# Design review: a minibinder against Bacteroidales ferritin

The target was ferritin from Bacteroidales.

Target sequence: MDKRIEYAMNTLINTEIWSTNLYLSLQVYFEGQQLPILASWLSAQAQDNMGKVYQMMNRIYHEGGAVTIHEIRRDIRQWPTPLAALNTLLEHEQYISRQISELHVLCQNTDSSIHSFIKGLYTKRIYVSTVFMELLRILAMEYERRLPCFI

Starting binder sequence: MSSKEKIEKAVEELAKKLAKIKVKIDIFENGEPTESFDELYEKEYKKIKKLLKEIADELDEYEKK

Predicted complex (target, then binder):
């Protein structure tokens, strides 16, 4: 397996595990704010994320690489408002979308099976994340609150 | 246009966009379905619109507190 792709996939695996932890923290926060529909949506995203982690792990094994699981670094789990919590989510989605995009570019010159697999992950992540970010931005603007982090 | 009207239009636009993308992804991954694109699109649109509307309504009720 190409070592640059193996490293980038391991980086993405560990970032997706961190994403799952963030989604669960946001789920707990939104439940505490009596926003159960957002909480339920985040729970579903956490489950889907772990599915992607297993798919990436299996792909690395199939390609003869090694999976590395890192510790999860501590982060702040308190938000003053639901919009601040959604802003944390949006910043994370932008970060991980960039990582997937970089991996997608890296794979374009490699074996077609890895390229096709990463393209699938990229397509699903980018489209859903981008459309959700647009909804949250519209909602923030319509409630006459400007969240500097959303621009 | 009122804030509620702007949000409702945004929900509709996003639901249409998401439904189109979702059906294209499903066809790409699972092959051609027995249903038409328009039939699959309408099913996804209704599900996504309901979800997005419920999220928007939940946040609107929160802001009224």
């Amino acid at each position: 397996m190409d070592k640059r792709i193996e490293y980038a996939m391991n980086t993405l695996i560990n970032t997706e595990i961190w994403s799952t932890n963030l989604y669960l923290s946001l789920q707990v926060y939104f439940e505490g704010q009596q926003l159960p529909i957002l909480a339920s949506w985040l729970s579903a995203q956490a489950q889907d994320n772990m599915g992607k982690v297993y798919q990436m792990m299996n792909r690395i094994y199939h390609e003869g690489g090694a999976v590395t699981i890192h510790e999860i670094r501590r982060d702040i789990r308190q938000w003053p408002t639901p919009l601040a919590a959604l802003n944390t989510l949006l910043e994370h989605e932008q970060y991980i979308s960039r990582q997937i995009s970089e991996l997608h570019v890296l794979c374009q010159n490699t074996d077609s099976s890895i390229h096709s697999f990463i393209k699938g992950l990229y397509t699903k992540r980018i489209y859903v994340s981008t459309v959700f970010m647009e909804l949250l931005r519209i909602l923030a603007m319509e409630y006459e609150r400007r969240l500097p982090c959303f621009i | 246009m009122s804030s509620k009207e702007k949000i409702e239009k945004a929900v509709e636009e996003l639901a249409k966009k998401l439904a189109k993308i979702k059906v294209k992804i499903d066809i790409f991954e699972n092959g051609e379905p027995t249903e038409s694109f328009d039939e699959l699109y309408e099913k996804e649109y209704k599900k996504i619109k309901k979800l997005l509307k419920e999220i928007a309504d939940e946040l609107d009720e929160y802001e009224k507190k």

Every structure and binding outcome described here was computed, and none was measured in an experiment.

## 1. Ile25Met, Leu51Arg and Glu58Lys

With Ile25Met, Leu51Arg and Glu58Lys in the binder, predicted affinity fell sharply, and the starting design remained the current lead. The variant could not be placed reliably on the target. Binder Glu58 had hydrogen-bonded to the backbone of target Ile37 and Leu38. A carboxylate can accept hydrogen bonds from backbone amides and lysine cannot, making this swap a plausible cause, although the other two may have contributed.

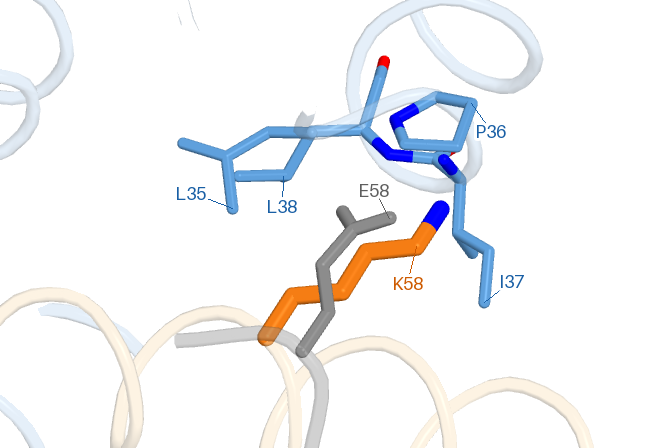
Glu58Lys laid onto the earlier pose, with the old side chain gray, the new one orange, and target Leu35, Pro36, Ile37 and Leu38 blue. Dashes in these pictures mark polar contacts in a single prediction; the text goes by what most predictions agree on, which may be fewer bonds.

## 2. Leu14Lys, Leu18Ile and Ile21Lys

Leu14Lys, Leu18Ile and Ile21Lys, all in the binder's first helix, left predicted affinity about level and were not kept. Lys14 preserved the packing against target Val131, Glu134 and Leu135 and added a salt bridge to Glu134. Binder Lys21 still lay against target Tyr127, which position 18 now touched in place of Val131. Lysine's long hydrocarbon stem apparently stood in for the old side chains, but the added charge pair brought no net gain in this combination.

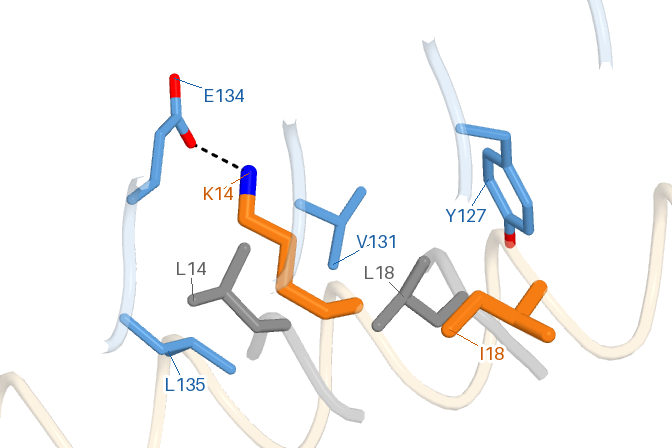
Leu14Lys and Leu18Ile near target Tyr127, Val131, Glu134 and Leu135, with the old binder laid onto the new pose.

## 3. Leu52Phe, Leu59Phe, Asp60Glu and Lys64Asn

Leu52Phe, Leu59Phe, Asp60Glu and Lys64Asn in the second helix raised predicted affinity, and this variant became the current lead. Phe59 kept contact with target Leu35 and Leu139, gave up Leu38, and reached Pro82 and Tyr143. Phe52 met target Val131, where leucine had met Leu135.

Binder position 60 lost a backbone hydrogen bond with target Tyr143 and sat near the like-charged Glu142, while position 64 stayed free of lasting contacts. The larger rings probably filled the hydrophobic surface better, though no swap was tested alone.

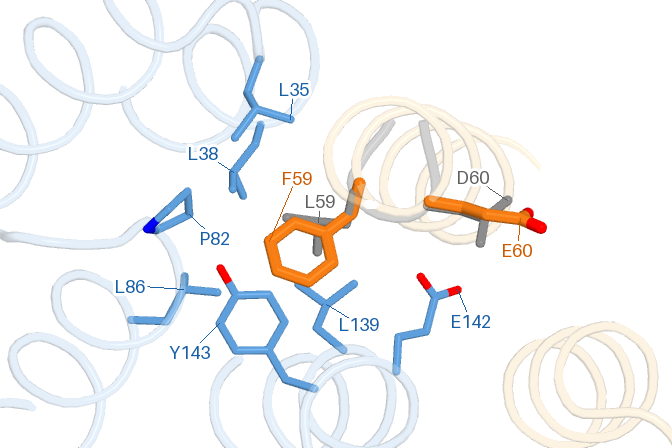
Leu59Phe and Asp60Glu among target Leu35, Leu38, Pro82, Leu86, Leu139, Glu142 and Tyr143.

## 4. Ile48Leu, Glu54Lys, Glu58Lys and Phe59Leu

This step combined Ile48Leu, Glu54Lys, Glu58Lys and Phe59Leu, and predicted affinity fell steeply, so the current lead stood. No dependable binding mode emerged. Both binder glutamates had rested against target Ile37, whereas Ile48 had only grazed target Tyr127. Losing the Glu58 hydrogen bonds again, this time along with the Phe59 ring, was a likely explanation.

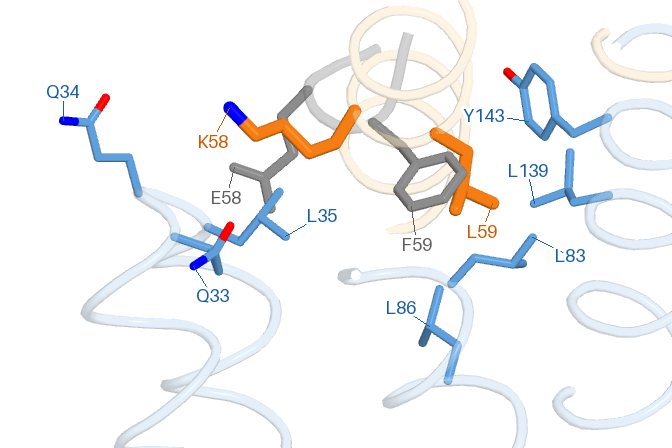
Phe59Leu and Glu58Lys beside target Gln33, Gln34, Leu35, Leu83, Leu86, Leu139 and Tyr143.

## 5. Lys24Tyr

Lys24Tyr made no appreciable difference to predicted affinity and was set aside. Neither side chain engaged the target steadily from this first-helix position, so the ring presumably had nothing to bury itself against. A new contact elsewhere, between binder Ala10 and target Met141, brought no evident benefit.

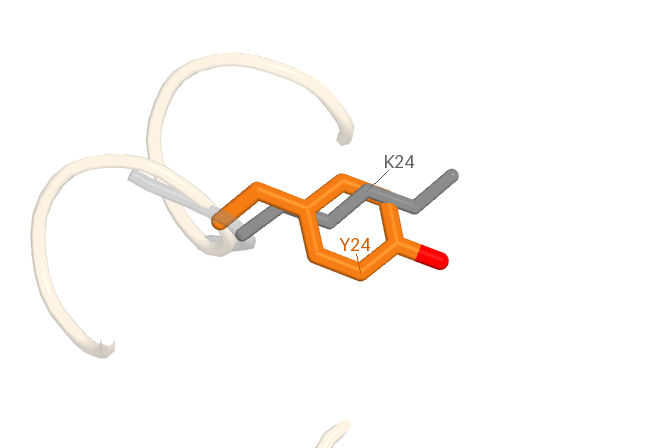
Lys24Tyr, with no target residue close enough to be drawn.

## 6. Lys65Gln

After Lys65Gln, predicted affinity held steady and the current lead was retained. The binder's terminal lysine had hydrogen-bonded to target Gln34, which glutamine only brushed, and binder Ala10 again picked up target Met141. A hydrogen bond at a chain end often competes with water, which may explain why this one seemed dispensable.

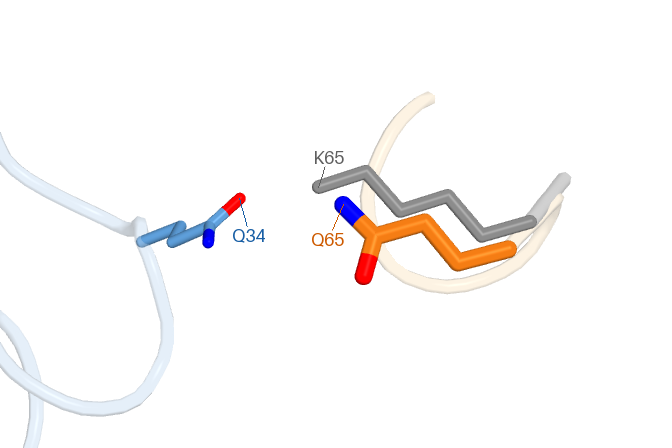
Lys65Gln next to target Gln34.

## 7. Ala19Gly, Glu44Lys and Glu63Val

Ala19Gly, Glu44Lys and Glu63Val together brought a rise in predicted affinity, and all were carried forward. Of these positions, only 63 touched the target consistently. Valine kept the packing against target Tyr143 and Arg146 and added Leu147, while a backbone hydrogen bond with Arg146 disappeared.

The binder also shifted, bringing its Ser3 into a hydrogen bond with target Glu142 and its Ile7 onto target Leu139. A nonpolar residue at 63 may have suited its neighbors better, but the other swaps could have helped through that shift.

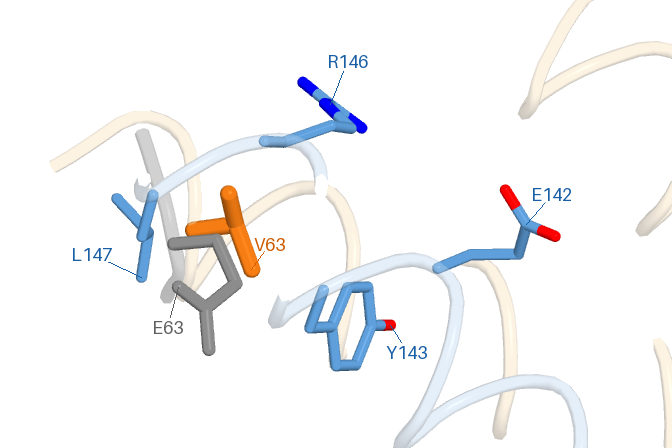
Glu63Val with target Glu142, Tyr143, Arg146 and Leu147.

## 8. Ala10Met, Ile55His, Phe59Tyr and Asn64Val

Ala10Met, Ile55His, Phe59Tyr and Asn64Val sent predicted affinity far down and were discarded. The variant had no credible bound position. In the current lead, Ile55 lay against target Ile37 and Phe132, and Phe59 against target Leu35, Leu38, Leu86, Leu139 and Tyr143. Burying a histidine or a hydroxyl in such oily surroundings was probably costly. Methionine might also have crowded target Ile138, and valine lacked the polar side chain of Asn64, which had hydrogen-bonded to target Arg146.

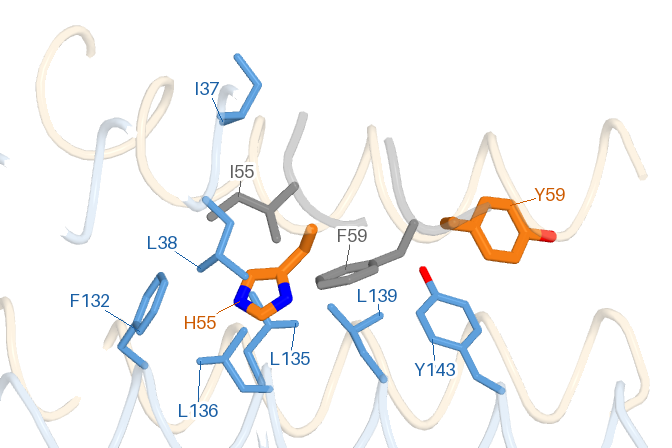
Phe59Tyr and Ile55His laid onto the earlier pose, near target Ile37, Leu38, Phe132, Leu139 and Tyr143.

## 9. Phe28Tyr

Phe28Tyr left predicted affinity essentially unchanged and was not adopted. Neither ring made a lasting target contact from this spot late in the first helix, so the added hydroxyl seemed to carry neither a cost nor a reward.

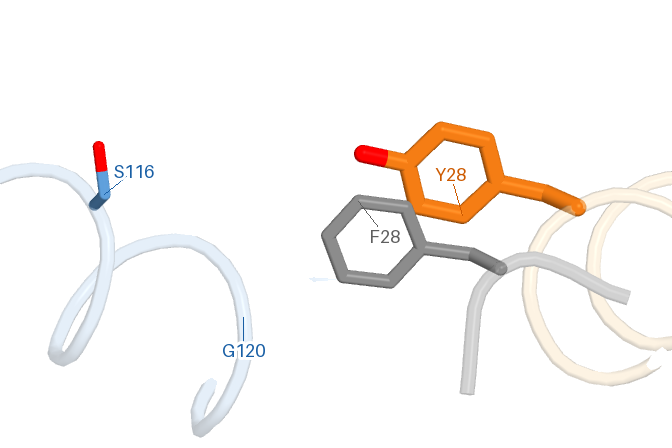
Phe28Tyr with target Ser116 and Gly120.

## 10. Ile7Phe, Ile55Tyr and Tyr62Trp

When Ile7Phe, Ile55Tyr and Tyr62Trp were made together, predicted affinity fell heavily and the current lead stayed. No convincing complex formed in the prediction. Binder Ile7 had touched target Leu139 and Glu142, Ile55 had met target Ile37 and Phe132, and Tyr62 had rested on target Pro82. Each swap enlarged a side chain already in contact, so crowding was plausible but could not be traced to one site.

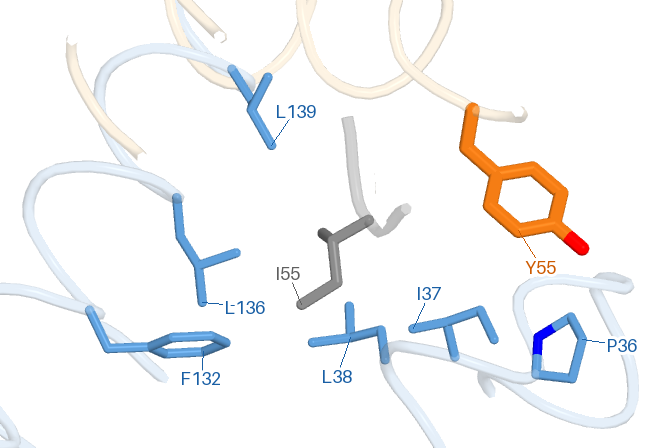
Ile55Tyr laid onto the earlier pose, among target Pro36, Ile37, Leu38, Phe132, Leu136 and Leu139.

## 11. Ile7Phe, Tyr62Ile and Val63Tyr

Ile7Phe, Tyr62Ile and Val63Tyr produced a large fall in predicted affinity and were dropped. Phe7 kept the old contacts and added target Ile138. Ile62 touched target Leu35 instead of Pro82, and Tyr63 exchanged target Arg146 for Leu83. Farther along the interface, binder Leu18 and Phe52 also changed partners. The new packing evidently did not make up for the old fit, in which the ring at 62 may have been important.

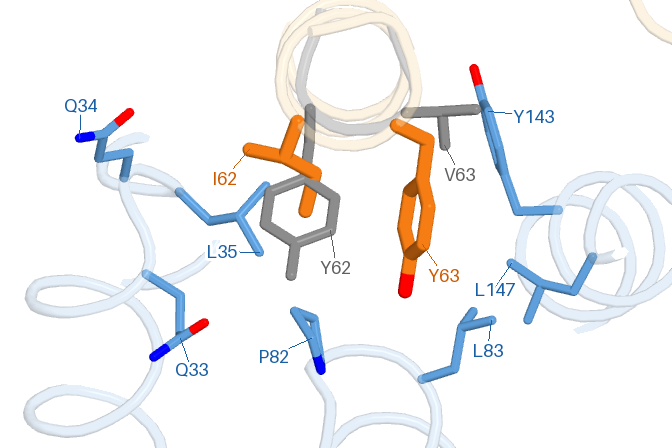
Val63Tyr and Tyr62Ile near target Leu35, Pro82, Leu83, Tyr143 and Leu147.

## 12. Tyr62Gln

Tyr62Gln alone lowered predicted affinity sharply, so the current lead kept its tyrosine. Glutamine lay against target Leu35 and no longer covered Pro82. The effect spread to the binder's first helix, where Ile7, Lys17 and Leu18 lost contact with target Glu142, Val131 and Val128, respectively, although other contacts appeared. Aromatic rings stack well on proline, and this isolated swap suggested that Tyr62 helped seat the whole binder.

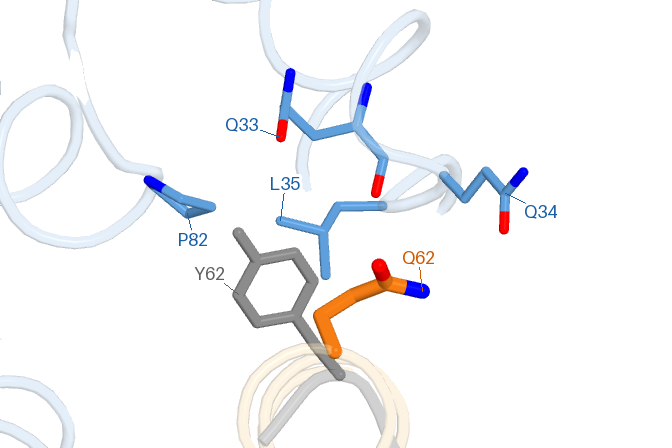
Tyr62Gln with target Gln33, Gln34, Leu35 and Pro82.

## 13. Ala56Leu

With Ala56Leu, predicted affinity fell, and the swap was not kept. Alanine had made a backbone hydrogen bond to target Tyr143, whereas leucine pressed against target Glu142. Some packing was gained elsewhere, but binder Ser3 lost its hydrogen bond to Glu142 and binder Ile7 left target Leu139. The extra bulk probably disturbed the close approach to this target helix.

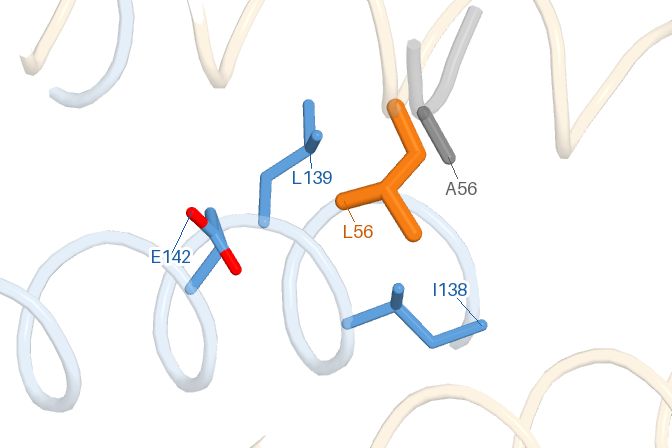
Ala56Leu beside target Ile138, Leu139 and Glu142.

## 14. Leu18Lys, Phe59Leu and Glu60Asp

Leu18Lys, Phe59Leu and Glu60Asp led to a steep fall in predicted affinity, leaving the current lead in place. The variant's position on the target was unresolved. Binder Leu18 had covered target Val128 and Val131, Phe59 had filled the leucine-rich patch, and Glu60 had by now formed a salt bridge with target Arg146. Because the starting design had docked with Leu59 and Asp60, a charge facing the valines was a reasonable suspect, though both reversions could have added to the loss.

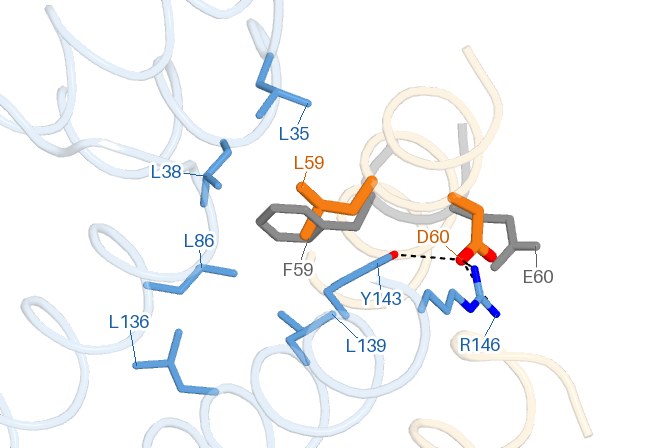
Phe59Leu and Glu60Asp with target Leu35, Leu38, Leu86, Leu136, Leu139, Tyr143 and Arg146.

## 15. Lys17Met, Glu29Asp, Glu58Ile and Phe59Leu

This step made Lys17Met, Glu29Asp, Glu58Ile and Phe59Leu; predicted affinity fell greatly, and none was retained. Met17 still touched target Val131, and Asp29 kept the salt bridge to target Lys124. The larger changes were in the second helix, as the binder moved. Ile58 could not hydrogen-bond to the target backbone and reached Pro82 and Leu83, while Leu59 lost target Leu35, Leu38 and Leu86. These two swaps therefore seemed the likelier causes.

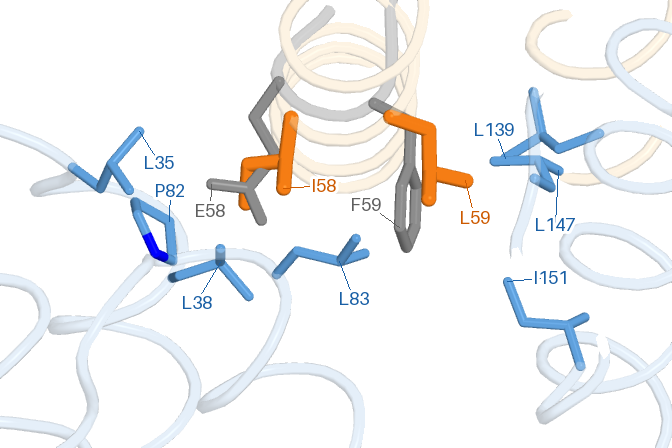
Glu58Ile and Phe59Leu near target Leu35, Leu38, Pro82, Leu83, Leu139 and Leu147, with the old binder laid onto the new pose.

## 16. Glu29Val, Ile55Val, Glu58Leu and Tyr62Asn

Under Glu29Val, Ile55Val, Glu58Leu and Tyr62Asn, predicted affinity fell far below that of the current lead, which stood. Val29 lost the salt bridge to target Lys124, and Val55 traded target Ile37 and Phe132 for Leu38 and Leu135. Leu58 gave up the backbone hydrogen bonds and, like Asn62, ended up against target Leu83. As in the previous step, the binder slid when position 58 became hydrophobic, consistent with glutamate fixing its alignment.

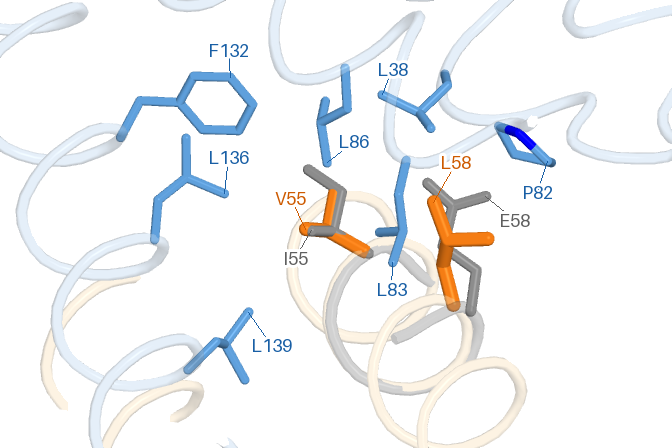
Glu58Leu and Ile55Val near target Leu38, Pro82, Leu83 and Phe132, with the old binder laid onto the new pose.

## 17. Ile25Met, Phe52Leu and Val63Leu

Ile25Met, Phe52Leu and Val63Leu lowered predicted affinity and were left behind. Met25 lay against target Lys124 as isoleucine had. Leu52 held target Phe132 and Leu135 but lost Val131, and Leu63 held target Tyr143 and Arg146 but lost Leu147. All the swaps preserved hydrophobic character, so side-chain shape and reach probably mattered.

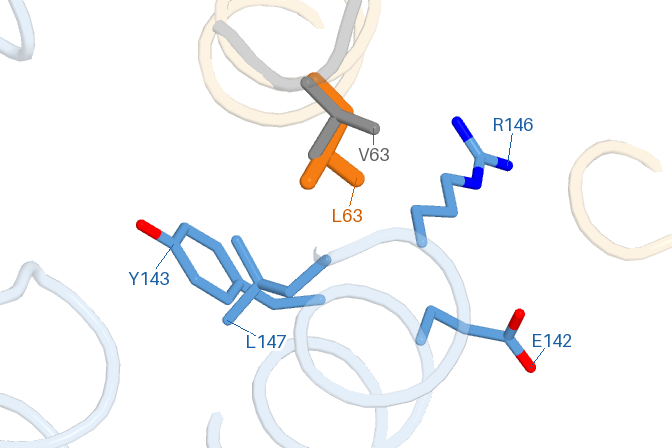
Val63Leu with target Glu142, Tyr143, Arg146 and Leu147.

## 18. Ile48Ser

With Ile48Ser, predicted affinity rose, and the variant became the current lead. Neither isoleucine nor serine made a persistent target contact from this second-helix position. The gain belonged to this swap alone, but the contacts did not explain it.

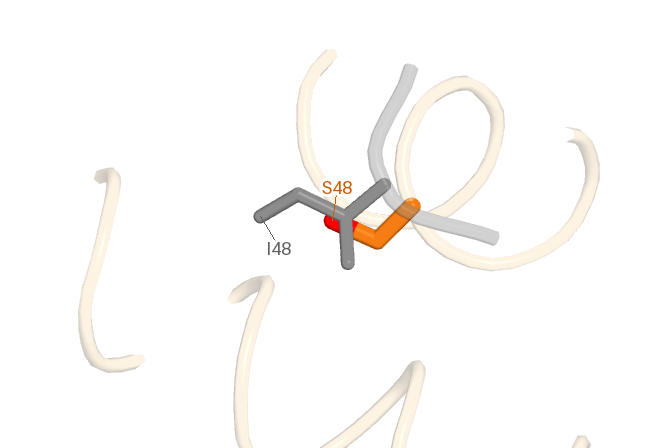
Ile48Ser, with no target residue near enough to be shown.

## 19. Ser3Ile, Glu54Gln, Glu58Gln and Tyr62Gln

Ser3Ile, Glu54Gln, Glu58Gln and Tyr62Gln made predicted affinity fall sharply, and the current lead was unchanged. No trustworthy docking was found. Binder Ser3 had hydrogen-bonded to target Glu142 and Arg146, which an isoleucine side chain cannot do. Tyr62 had hydrogen-bonded to target Gln33 and rested against Pro82 and Tyr143. Since Tyr62Gln had been very damaging alone, this step could not show whether glutamine was tolerable at 54 or 58.

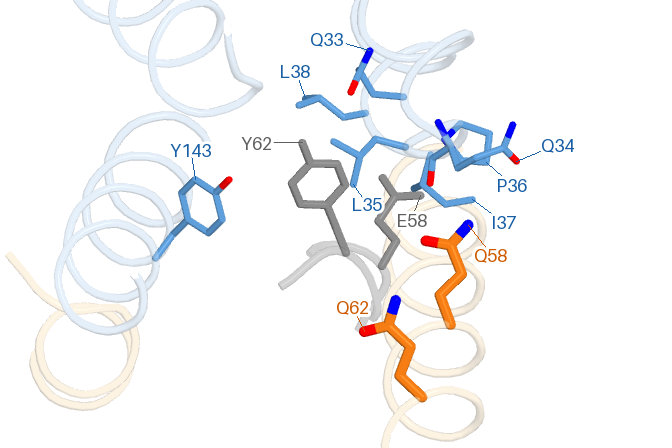
Glu58Gln and Tyr62Gln laid onto the earlier pose, near target Gln33, Leu35, Ile37, Leu38 and Tyr143.

## The resulting design and what the target wants

The best design overall came from step 18: MSSKEKIEKAVEELAKKLGKIKVKIDIFENGEPTESFDELYEKKYKKSKKLFKEIADEFEEYVNK

It carried Ala19Gly, Glu44Lys, Ile48Ser, Leu52Phe, Leu59Phe, Asp60Glu, Glu63Val and Lys64Asn. Its predicted affinity was far above that of the start, and its interface was modelled with confidence.

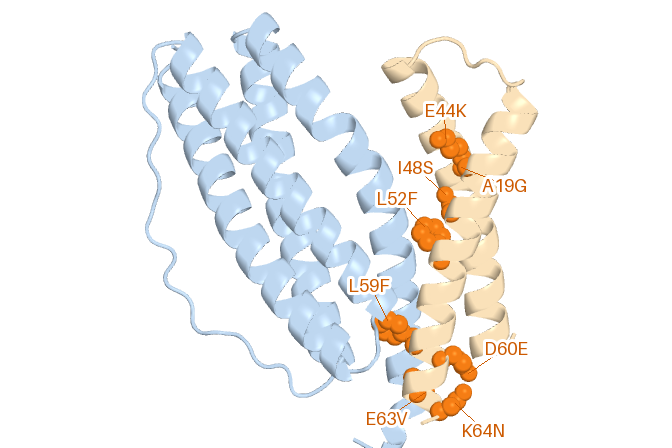
The whole final complex, with the target pale blue, the binder pale orange and the side chains that differ from the start as orange spheres.

The predictions favored a closely fitted hydrophobic face on the binder's second helix. Phe52 covered target Val131, Phe132 and Leu135; Ile55 met target Ile37 and Phe132; Phe59 sat among target Leu35, Leu38, Leu86 and Leu139; and a compact Val63 lay against target Tyr143 and Arg146. These preferences came from grouped swaps. Single swaps gave firmer support to tyrosine at 62, over target Pro82, and to a small residue at 56. They also favored serine over isoleucine at 48, for no visible reason.

The main polar anchor appeared to be binder Glu58, bonded to the backbone of target Ile37 and Leu38. Every variant that replaced it lost much predicted affinity, though always alongside other swaps. Binder Ser3, Glu29 and Glu60 added polar links to target Glu142, Lys124 and Arg146, respectively, whose individual worth was untested. On the first helix, Ile7, Ala10, Leu14 and Leu18 supplied nonpolar packing, with lysine tolerated at 14 in one combination.

The predictions disfavored replacing Glu58 or Tyr62 and enlarging Ala56. They also went against combinations that put polar groups at 18, 55 or 59, returned either phenylalanine to leucine, or added bulk at 7 or 63. The swaps tried at 24, 28 and 65 made little difference.